Target, a winged helix-turn-helix domain-containing protein from Francisella (possibly a single domain of it): MNDHKVILDNQEIHLSKKEISILSYLVRHSGKLVMQNAILHEVWGDCYGDEVQYLRVYIGQLRKKFSACKKQPLIVTENAIGHRFIPAD

Starting design, a 91-residue minibinder: SLFNLSSSGIQVIIYIGDGKYLVKANVRFDPKKGEVTHEFDFYDKNGEELFGTDPETVSVSANVTEKDILKILRKNAEALAKAYDKIQAQQ

Here is the predicted structure of the unmutated complex.
Amino acid sequence: MNDHKVILDNQEIHLSKKEISILSYLVRHSGKLVMQNAILHEVWGDCYGDEVQYLRVYIGQLRKKFSACKKQPLIVTENAIGHRFIPAD
Amino acid sequence: SLFNLSSSGIQVIIYIGDGKYLVKANVRFDPKKGEVTHEFDFYDKNGEELFGTDPETVSVSANVTEKDILKILRKNAEALAKAYDKIQAQQ
Repeated sequence: MNDHKVILDNQEIHLSKKEISILSYLVRHSGKLVMQNAILHEVWGDCYGDEVQYLRVYIGQLRKKFSACKKQPLIVTENAIGHRFIPAD
Repeated sequence: SLFNLSSSGIQVIIYIGDGKYLVKANVRFDPKKGEVTHEFDFYDKNGEELFGTDPETVSVSANVTEKDILKILRKNAEALAKAYDKIQAQQ
């Protein structure tokens, strides 16, 4: 899916194609720690070095977008290990 | 100075690309572990917040200087700025 609107707490949030890919993968594994390298492989396939930095930017952007709607973080990071989607109540 | 860091850390301001980005770095130095932990918040030239990063920890020598820490911060912030620029160019 291309640049799409996502509804969160009755608010529209615009996500890029890569943001959707990352989020969808984390949501598919909701509540579970997803290793950084697993995310990189799922979203970018053959990683060529810069994708770790791209992932860091995208996660930061997703958090920024979600913080406008939620009081608690939906994506939790275990430093240098990976990320976890925490379902909203 | 940076070497008066507490466990709560200090904020360091980094300008990238002649002011294209202002980066606020929250920095902690643990000399017993030889570790520097940093997280960044990126702003554009108009003061608009772009994104923030998770804490990242890097190993440093026991003889690390303030200048060395500032070089590490600048290097890592520049890598993120390059990634951000490439992401924006693809949109």

The site centers on a helical stretch of the target, where Y54, V57, Y58 and G60 offer a largely nonpolar surface beside the basic residues R56, R63 and K64. The binder's helix lays A79, L80, A83, Y84, K86 and I87 against this stretch, and F51 joins them from its fourth strand. Binder D54 and E56 form salt bridges with target R63 and R56, respectively. All structures and binding outcomes here are computed predictions, and none has been measured.

Each trial mutates the parent sequence, meaning the best design so far, initially the starting design. Mutations are always in the binder.

Trial 1 makes I87L+Q91L, and predicted affinity falls sharply. In the parent sequence, binder I87 sits against target Y54, V57 and Y58, while the binder's terminal Q91 only grazes target S16. The variant cannot be placed on the target with confidence. Leucine is as hydrophobic as isoleucine but branches differently, so a poorer fit at 87 is plausible, though Q91L may contribute.

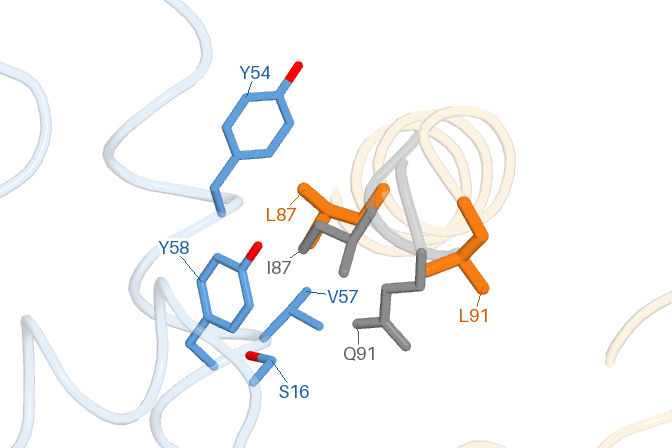
I87L+Q91L beside target S16, Y54, V57 and Y58, with old side chains in gray, new ones in orange and target residues in blue. Only one of the repeated predictions is pictured each time, with dashes for its possible hydrogen bonds; some don't hold up in repeat predictions, and the text doesn't count them.

Trial 2, F51L+L80F, leaves predicted affinity about level. Binder F51 covers target V57, G60 and Q61, whereas the smaller leucine reaches only G60. On the binder helix, phenylalanine at 80 keeps the contact with target R56 and adds V57. Hydrogen bonds also appear from the binder's E49 backbone, T57 and Q88 to target K64, N79 and Q61, respectively. Gains and losses may cancel, and neither mutation is kept.

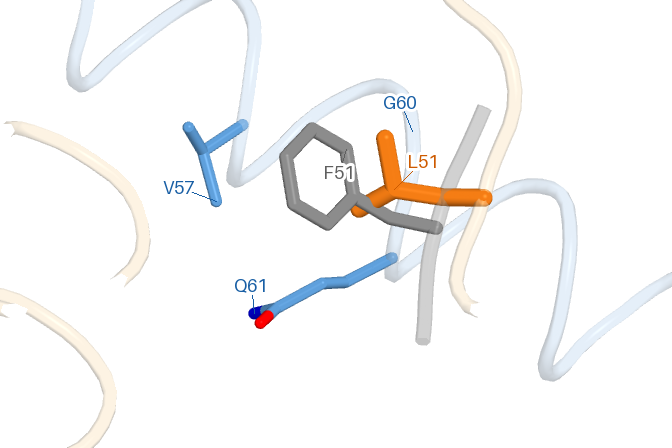
F51L with target V57, G60 and Q61.

With E56I+L80F in trial 3, predicted affinity falls. Isoleucine at 56, in the binder's fifth strand, cannot make the salt bridge to target R56 and only brushes that residue and N79. Binder F80 spreads over target Q53, R56 and V57. The wider packing probably fails to repay the lost charge pair, and the parent sequence stands.

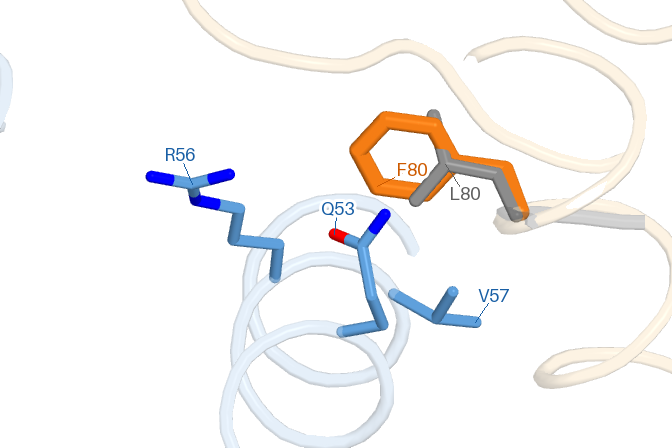
L80F alongside target Q53, R56 and V57.

Trial 4 combines F51M+E56A, and predicted affinity falls steeply. No reliable bound structure emerges. Methionine replaces the flat ring lying over target V57, G60 and Q61 with a flexible chain, and alanine removes the charge that pairs with target R56. Either loss could matter, and both mutations are dropped.

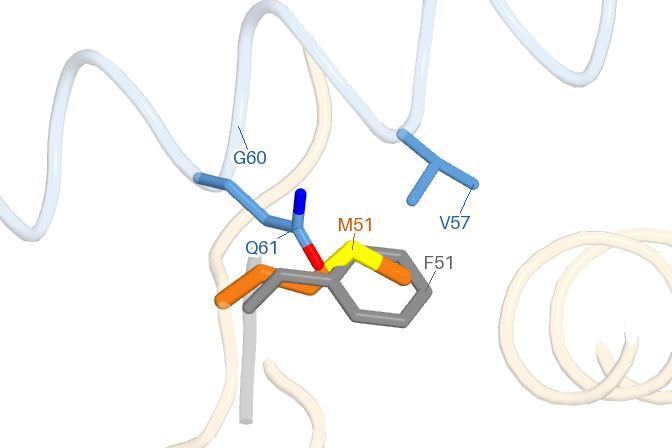
F51M near target V57, G60 and Q61.

In trial 5, E49D leaves predicted affinity essentially unchanged. This binder loop residue rests against target K64 as either glutamate or aspartate, and the aspartate variant adds a backbone hydrogen bond to the same lysine. With charge and packing preserved, the extra bond seems to count for little. The parent sequence keeps E49.

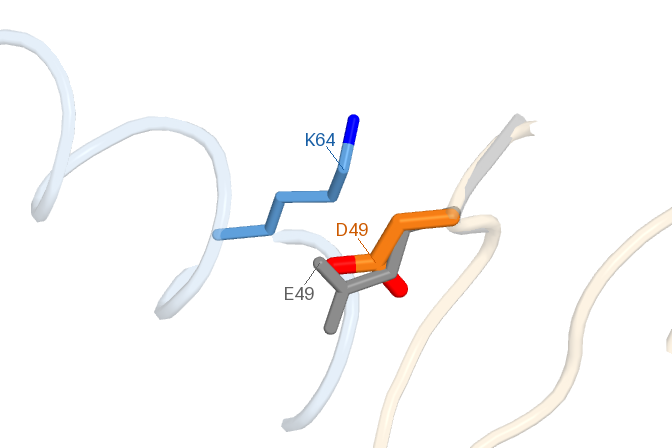
E49D next to target K64.

Trial 6 makes A79K+A83I, and predicted affinity rises. Both positions are on the binder helix. Where A79 touches target Q53, the longer lysine instead forms a salt bridge with target D50. Isoleucine at 83 retains alanine's contacts with target Q53 and Y54 and extends to V57, plausibly filling space that a methyl group leaves open.

The binder loop also gains contacts: T53 and the D54 backbone hydrogen-bond to target R56, and P55 meets target N79. Meanwhile, binder L80 stops packing against target R56, and binder K86 against target Y54. The benefit cannot be assigned to one mutation, and both enter the parent sequence.

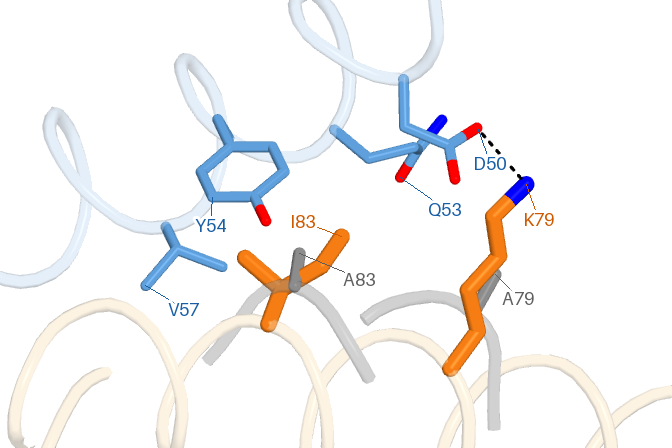
A79K+A83I with target D50, Q53, Y54 and V57.

D54K, in trial 7, brings a large fall in predicted affinity. In the parent sequence, binder D54 pairs with target R63, hydrogen-bonds to and lies against target T77, and makes a backbone hydrogen bond to target R56. The lysine variant has no dependable placement. A positive charge so near these arginines probably turns attraction into repulsion, and the mutation is discarded.

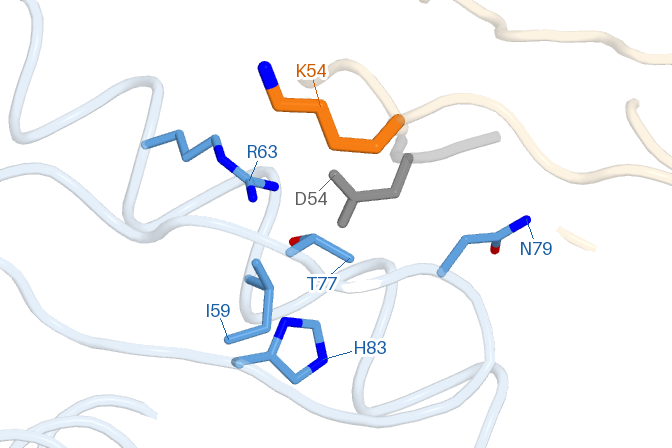
D54K among target I59, R63, T77, N79 and H83.

Trial 8 tests I83E, and predicted affinity falls a long way. The isoleucine it replaces lies against target Q53, Y54 and V57, and the prediction no longer settles on a bound arrangement. Burying a carboxylate against a valine and an aromatic ring means stripping away its water with no countercharge, which likely explains the result. Binder I83 stays.

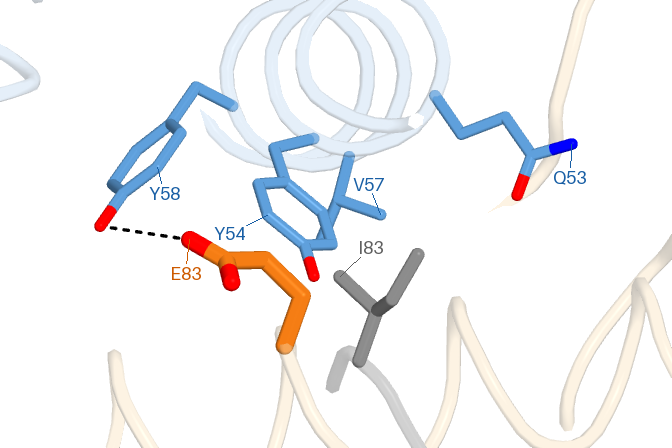
I83E beside target Q53, Y54, V57 and Y58.

For D54N+I83M in trial 9, predicted affinity falls sharply. Asparagine resembles aspartate in shape but cannot form the salt bridge to target R63. Methionine remains hydrophobic but is more flexible than the isoleucine that fits against target Y54 and V57. The modelled complex is too uncertain to show which contacts fail, and neither mutation is retained.

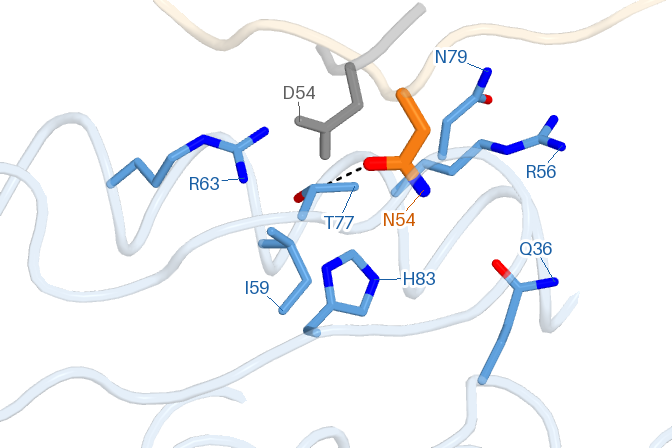
D54N with target Q36, R56, I59, R63, T77, N79 and H83.

Trial 10 introduces F51Y+D54E, and predicted affinity falls. Binder Y51 covers target V57, G60 and Q61 just as phenylalanine does. Binder E54 keeps the backbone bond to target R56 and forms salt bridges with both R56 and R63. It still touches target T77 but loses the hydrogen bond there, and binder P55 leaves target N79. The longer acid may displace the loop, or the added hydroxyl at 51 may be poorly accommodated. The pair is set aside despite its extra salt bridge.

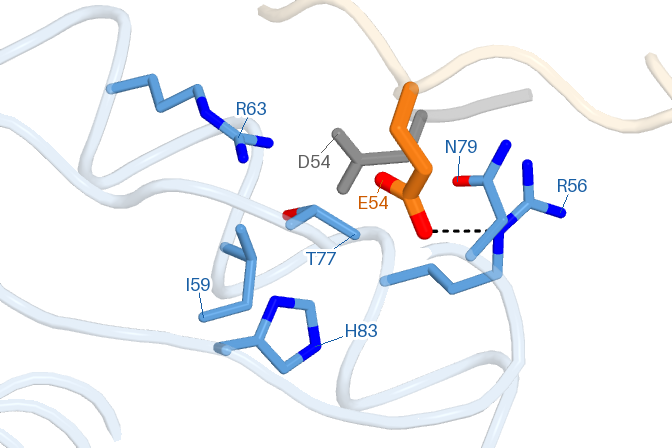
D54E near target R56, I59, R63, T77, N79 and H83.

In trial 11, L50Q+L80F makes predicted affinity fall steeply. Binder position 50, in the fourth strand, only skims target K64 with either side chain. Binder F80 reaches target Q53, R56 and V57, where leucine in this parent sequence meets just Q53. However, binder F51 loses target G60 and Q61, and binder T53 loses its hydrogen bond to target R56. The bulkier ring may push the strand and loop away, or glutamine may unsettle the strand itself. Neither is carried forward.

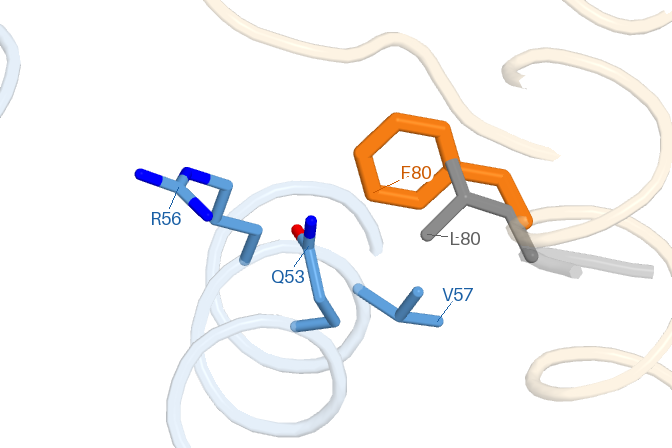
L80F with target Q53, R56 and V57.

Trial 12 is E49W+I83Q, and the fall in predicted affinity is large. Tryptophan puts a bulky neutral ring in place of the acid beside target K64, and glutamine puts a polar amide where isoleucine meets target Y54 and V57. No trustworthy complex results. A penalty for polarity at 83 would agree with I83E, although the tryptophan could also be responsible. The parent sequence is unchanged.

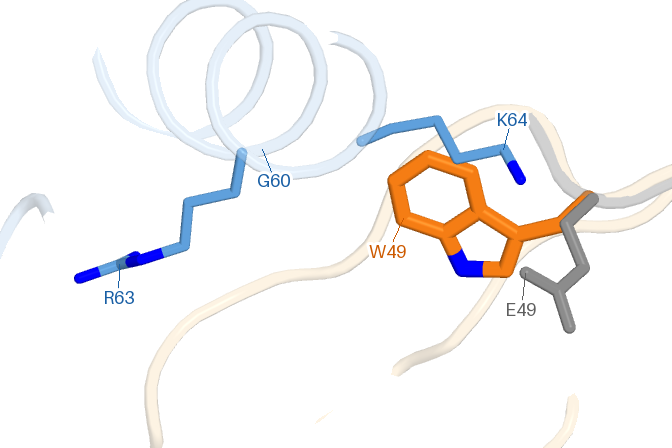
E49W, with the variant laid onto the parent sequence's pose, near target G60, R63 and K64.

With P55S+I87M in trial 13, predicted affinity falls heavily. Binder P55 touches target N79 and, as a proline, restricts the loop backbone, while binder I87 nestles against target Y54, V57 and Y58. Both replacements are more flexible, which could loosen loop and helix contacts together. The variant's position on the target is too uncertain to check this, and it is dropped.

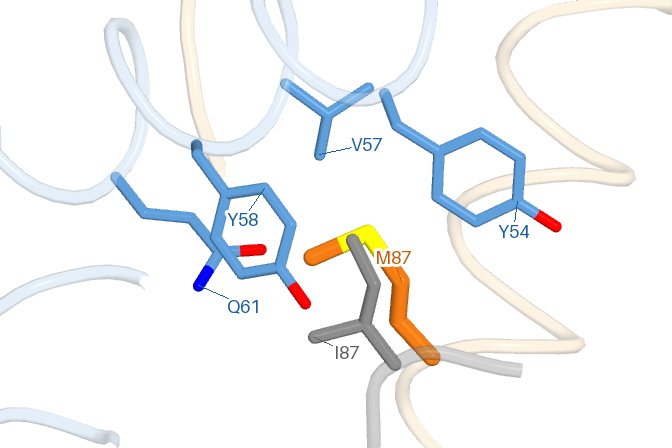
I87M alongside target Y54, V57, Y58 and Q61.

Trial 14 pairs E56D+I83K, and predicted affinity falls far below that of the parent sequence. Binder E56 both lies against target R56 and pairs with its charge, and the shorter aspartate may not reach as well. Lysine at 83 brings a charge to the nonpolar patch around target V57. With no convincing bound structure these remain inferences, and neither mutation is adopted.

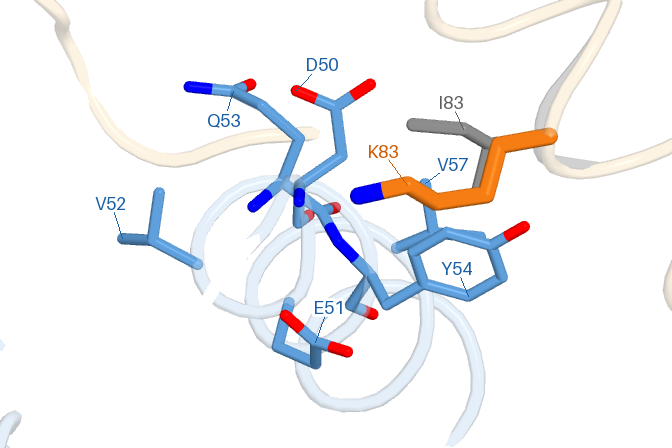
I83K, with the variant superimposed on the parent sequence's pose, beside target D50, E51, V52, Q53, Y54 and V57.

Trial 15 makes Q91Y, and predicted affinity holds roughly steady. The binder's terminal residue rests on target S16 both before and after. The aromatic ring finds no new partner at this edge of the interface, and Q91 is kept.

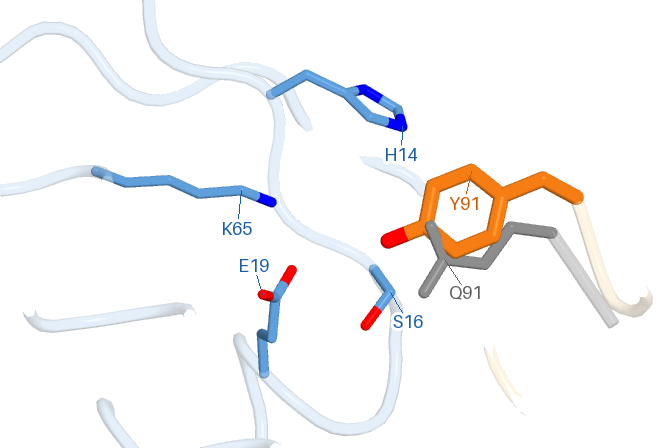
Q91Y with target H14, S16, E19 and K65.

In trial 16 the mutation is I13P, and predicted affinity rises. Position 13 is in the binder's first strand and has no consistent contact with the target as either residue, so the contacts do not explain the gain. Proline usually disrupts strand hydrogen bonding, and an indirect effect on the binder's shape is possible. I13P joins the parent sequence.

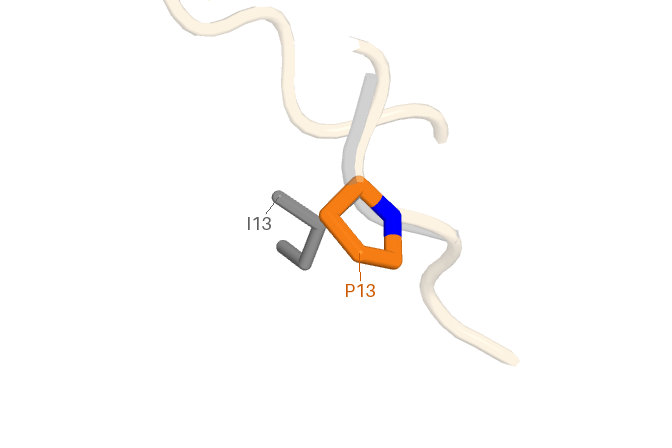
I13P, with no target residue close enough to be drawn.

Trial 17 tests F51L alone, and predicted affinity falls. As in trial 2, leucine keeps target G60 but gives up V57 and Q61. Glycine leaves a flat spot on the target helix, and a broad ring appears better able to span it and reach the side chains around it. The result suggests that L80F offsets this loss in trial 2, though the parent sequence differs. Binder F51 stays.

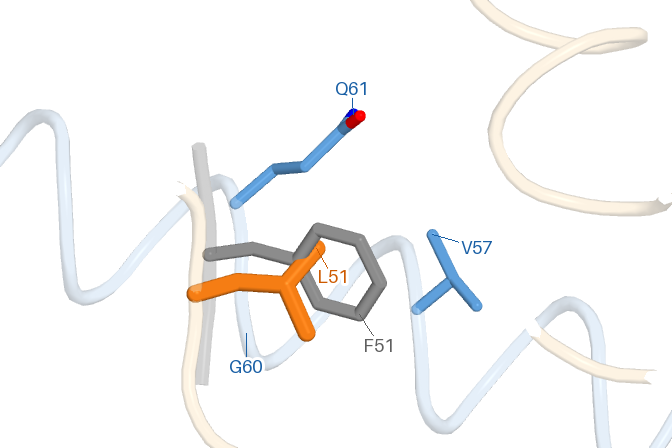
F51L beside target V57, G60 and Q61.

With D54Y+K86M in trial 18, predicted affinity rises. The binder's new Y54 gives up the salt bridge to target R63 and the hydrogen bond to T77, but keeps the backbone bond to R56. It lies against target R56, I59, T77 and H83 and hydrogen-bonds to target Q36. Binder position 86 only grazes the target's own Y54, whether as lysine or methionine.

Nearby, binder T53 switches from hydrogen bonding to packing against target R56. Binder P55 trades its contact with target N79 for a backbone hydrogen bond to R56, binder T57 bonds to target N79, and binder Q91 leaves target S16. The contacts suggest that tyrosine fills a recess that aspartate cannot, although no variant separates its effect from K86M. Both mutations are kept.

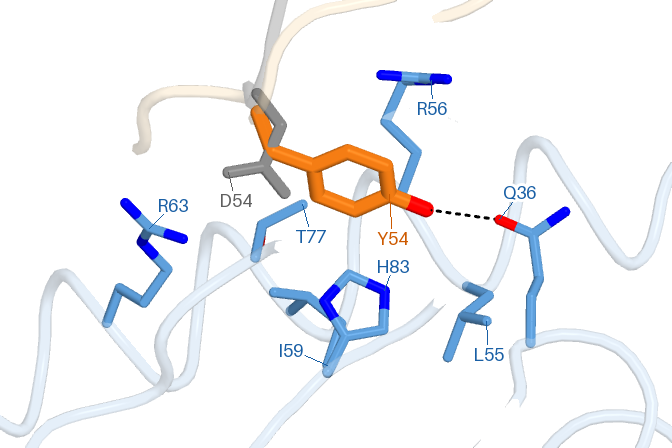
D54Y among target Q36, L55, R56, I59, R63, T77 and H83.

The best design overall carries I13P+D54Y+A79K+A83I+K86M. Its predicted affinity is far above that of the starting design, and its interface is modelled with confidence.

Final sequence: SLFNLSSSGIQVPIYIGDGKYLVKANVRFDPKKGEVTHEFDFYDKNGEELFGTYPETVSVSANVTEKDILKILRKNAEKLAKIYDMIQAQQ

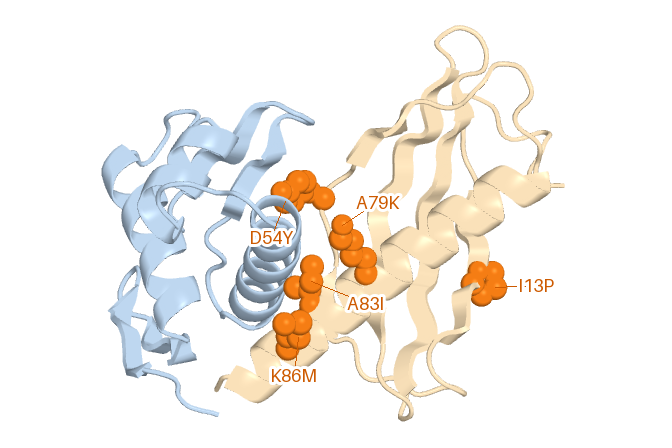
The whole final complex, with the target in pale blue, the binder in pale orange and the side chains that differ from the start as orange spheres.

For this target, the predictions favor a close hydrophobic fit around V57. The binder supplies it with phenylalanine at 51 across target G60, isoleucines at 83 and 87 against target Y54, and L80 and Y84 alongside. Polar partners border that core: binder K79, which arrives together with I83, pairs with target D50, binder E56 pairs with target R56, and binder T57 and Q88 hydrogen-bond to target N79 and Q61. At binder position 54, aspartate can engage target R63, but the favored design, which also carries M86, has a tyrosine reaching Q36, I59 and H83 on the target. Binder P13 is favored for reasons the interface does not reveal.

The predictions argue most directly against lysine at binder position 54, glutamate at 83 and leucine alone at 51. Other replacements of binder I83, any tried replacement of E56 or I87, and asparagine or glutamate at 54 also lower predicted affinity, though each is seen only with a second mutation. Phenylalanine at 80 adds contacts without appearing in any improved design, and the peripheral mutations E49D and Q91Y make little predicted difference.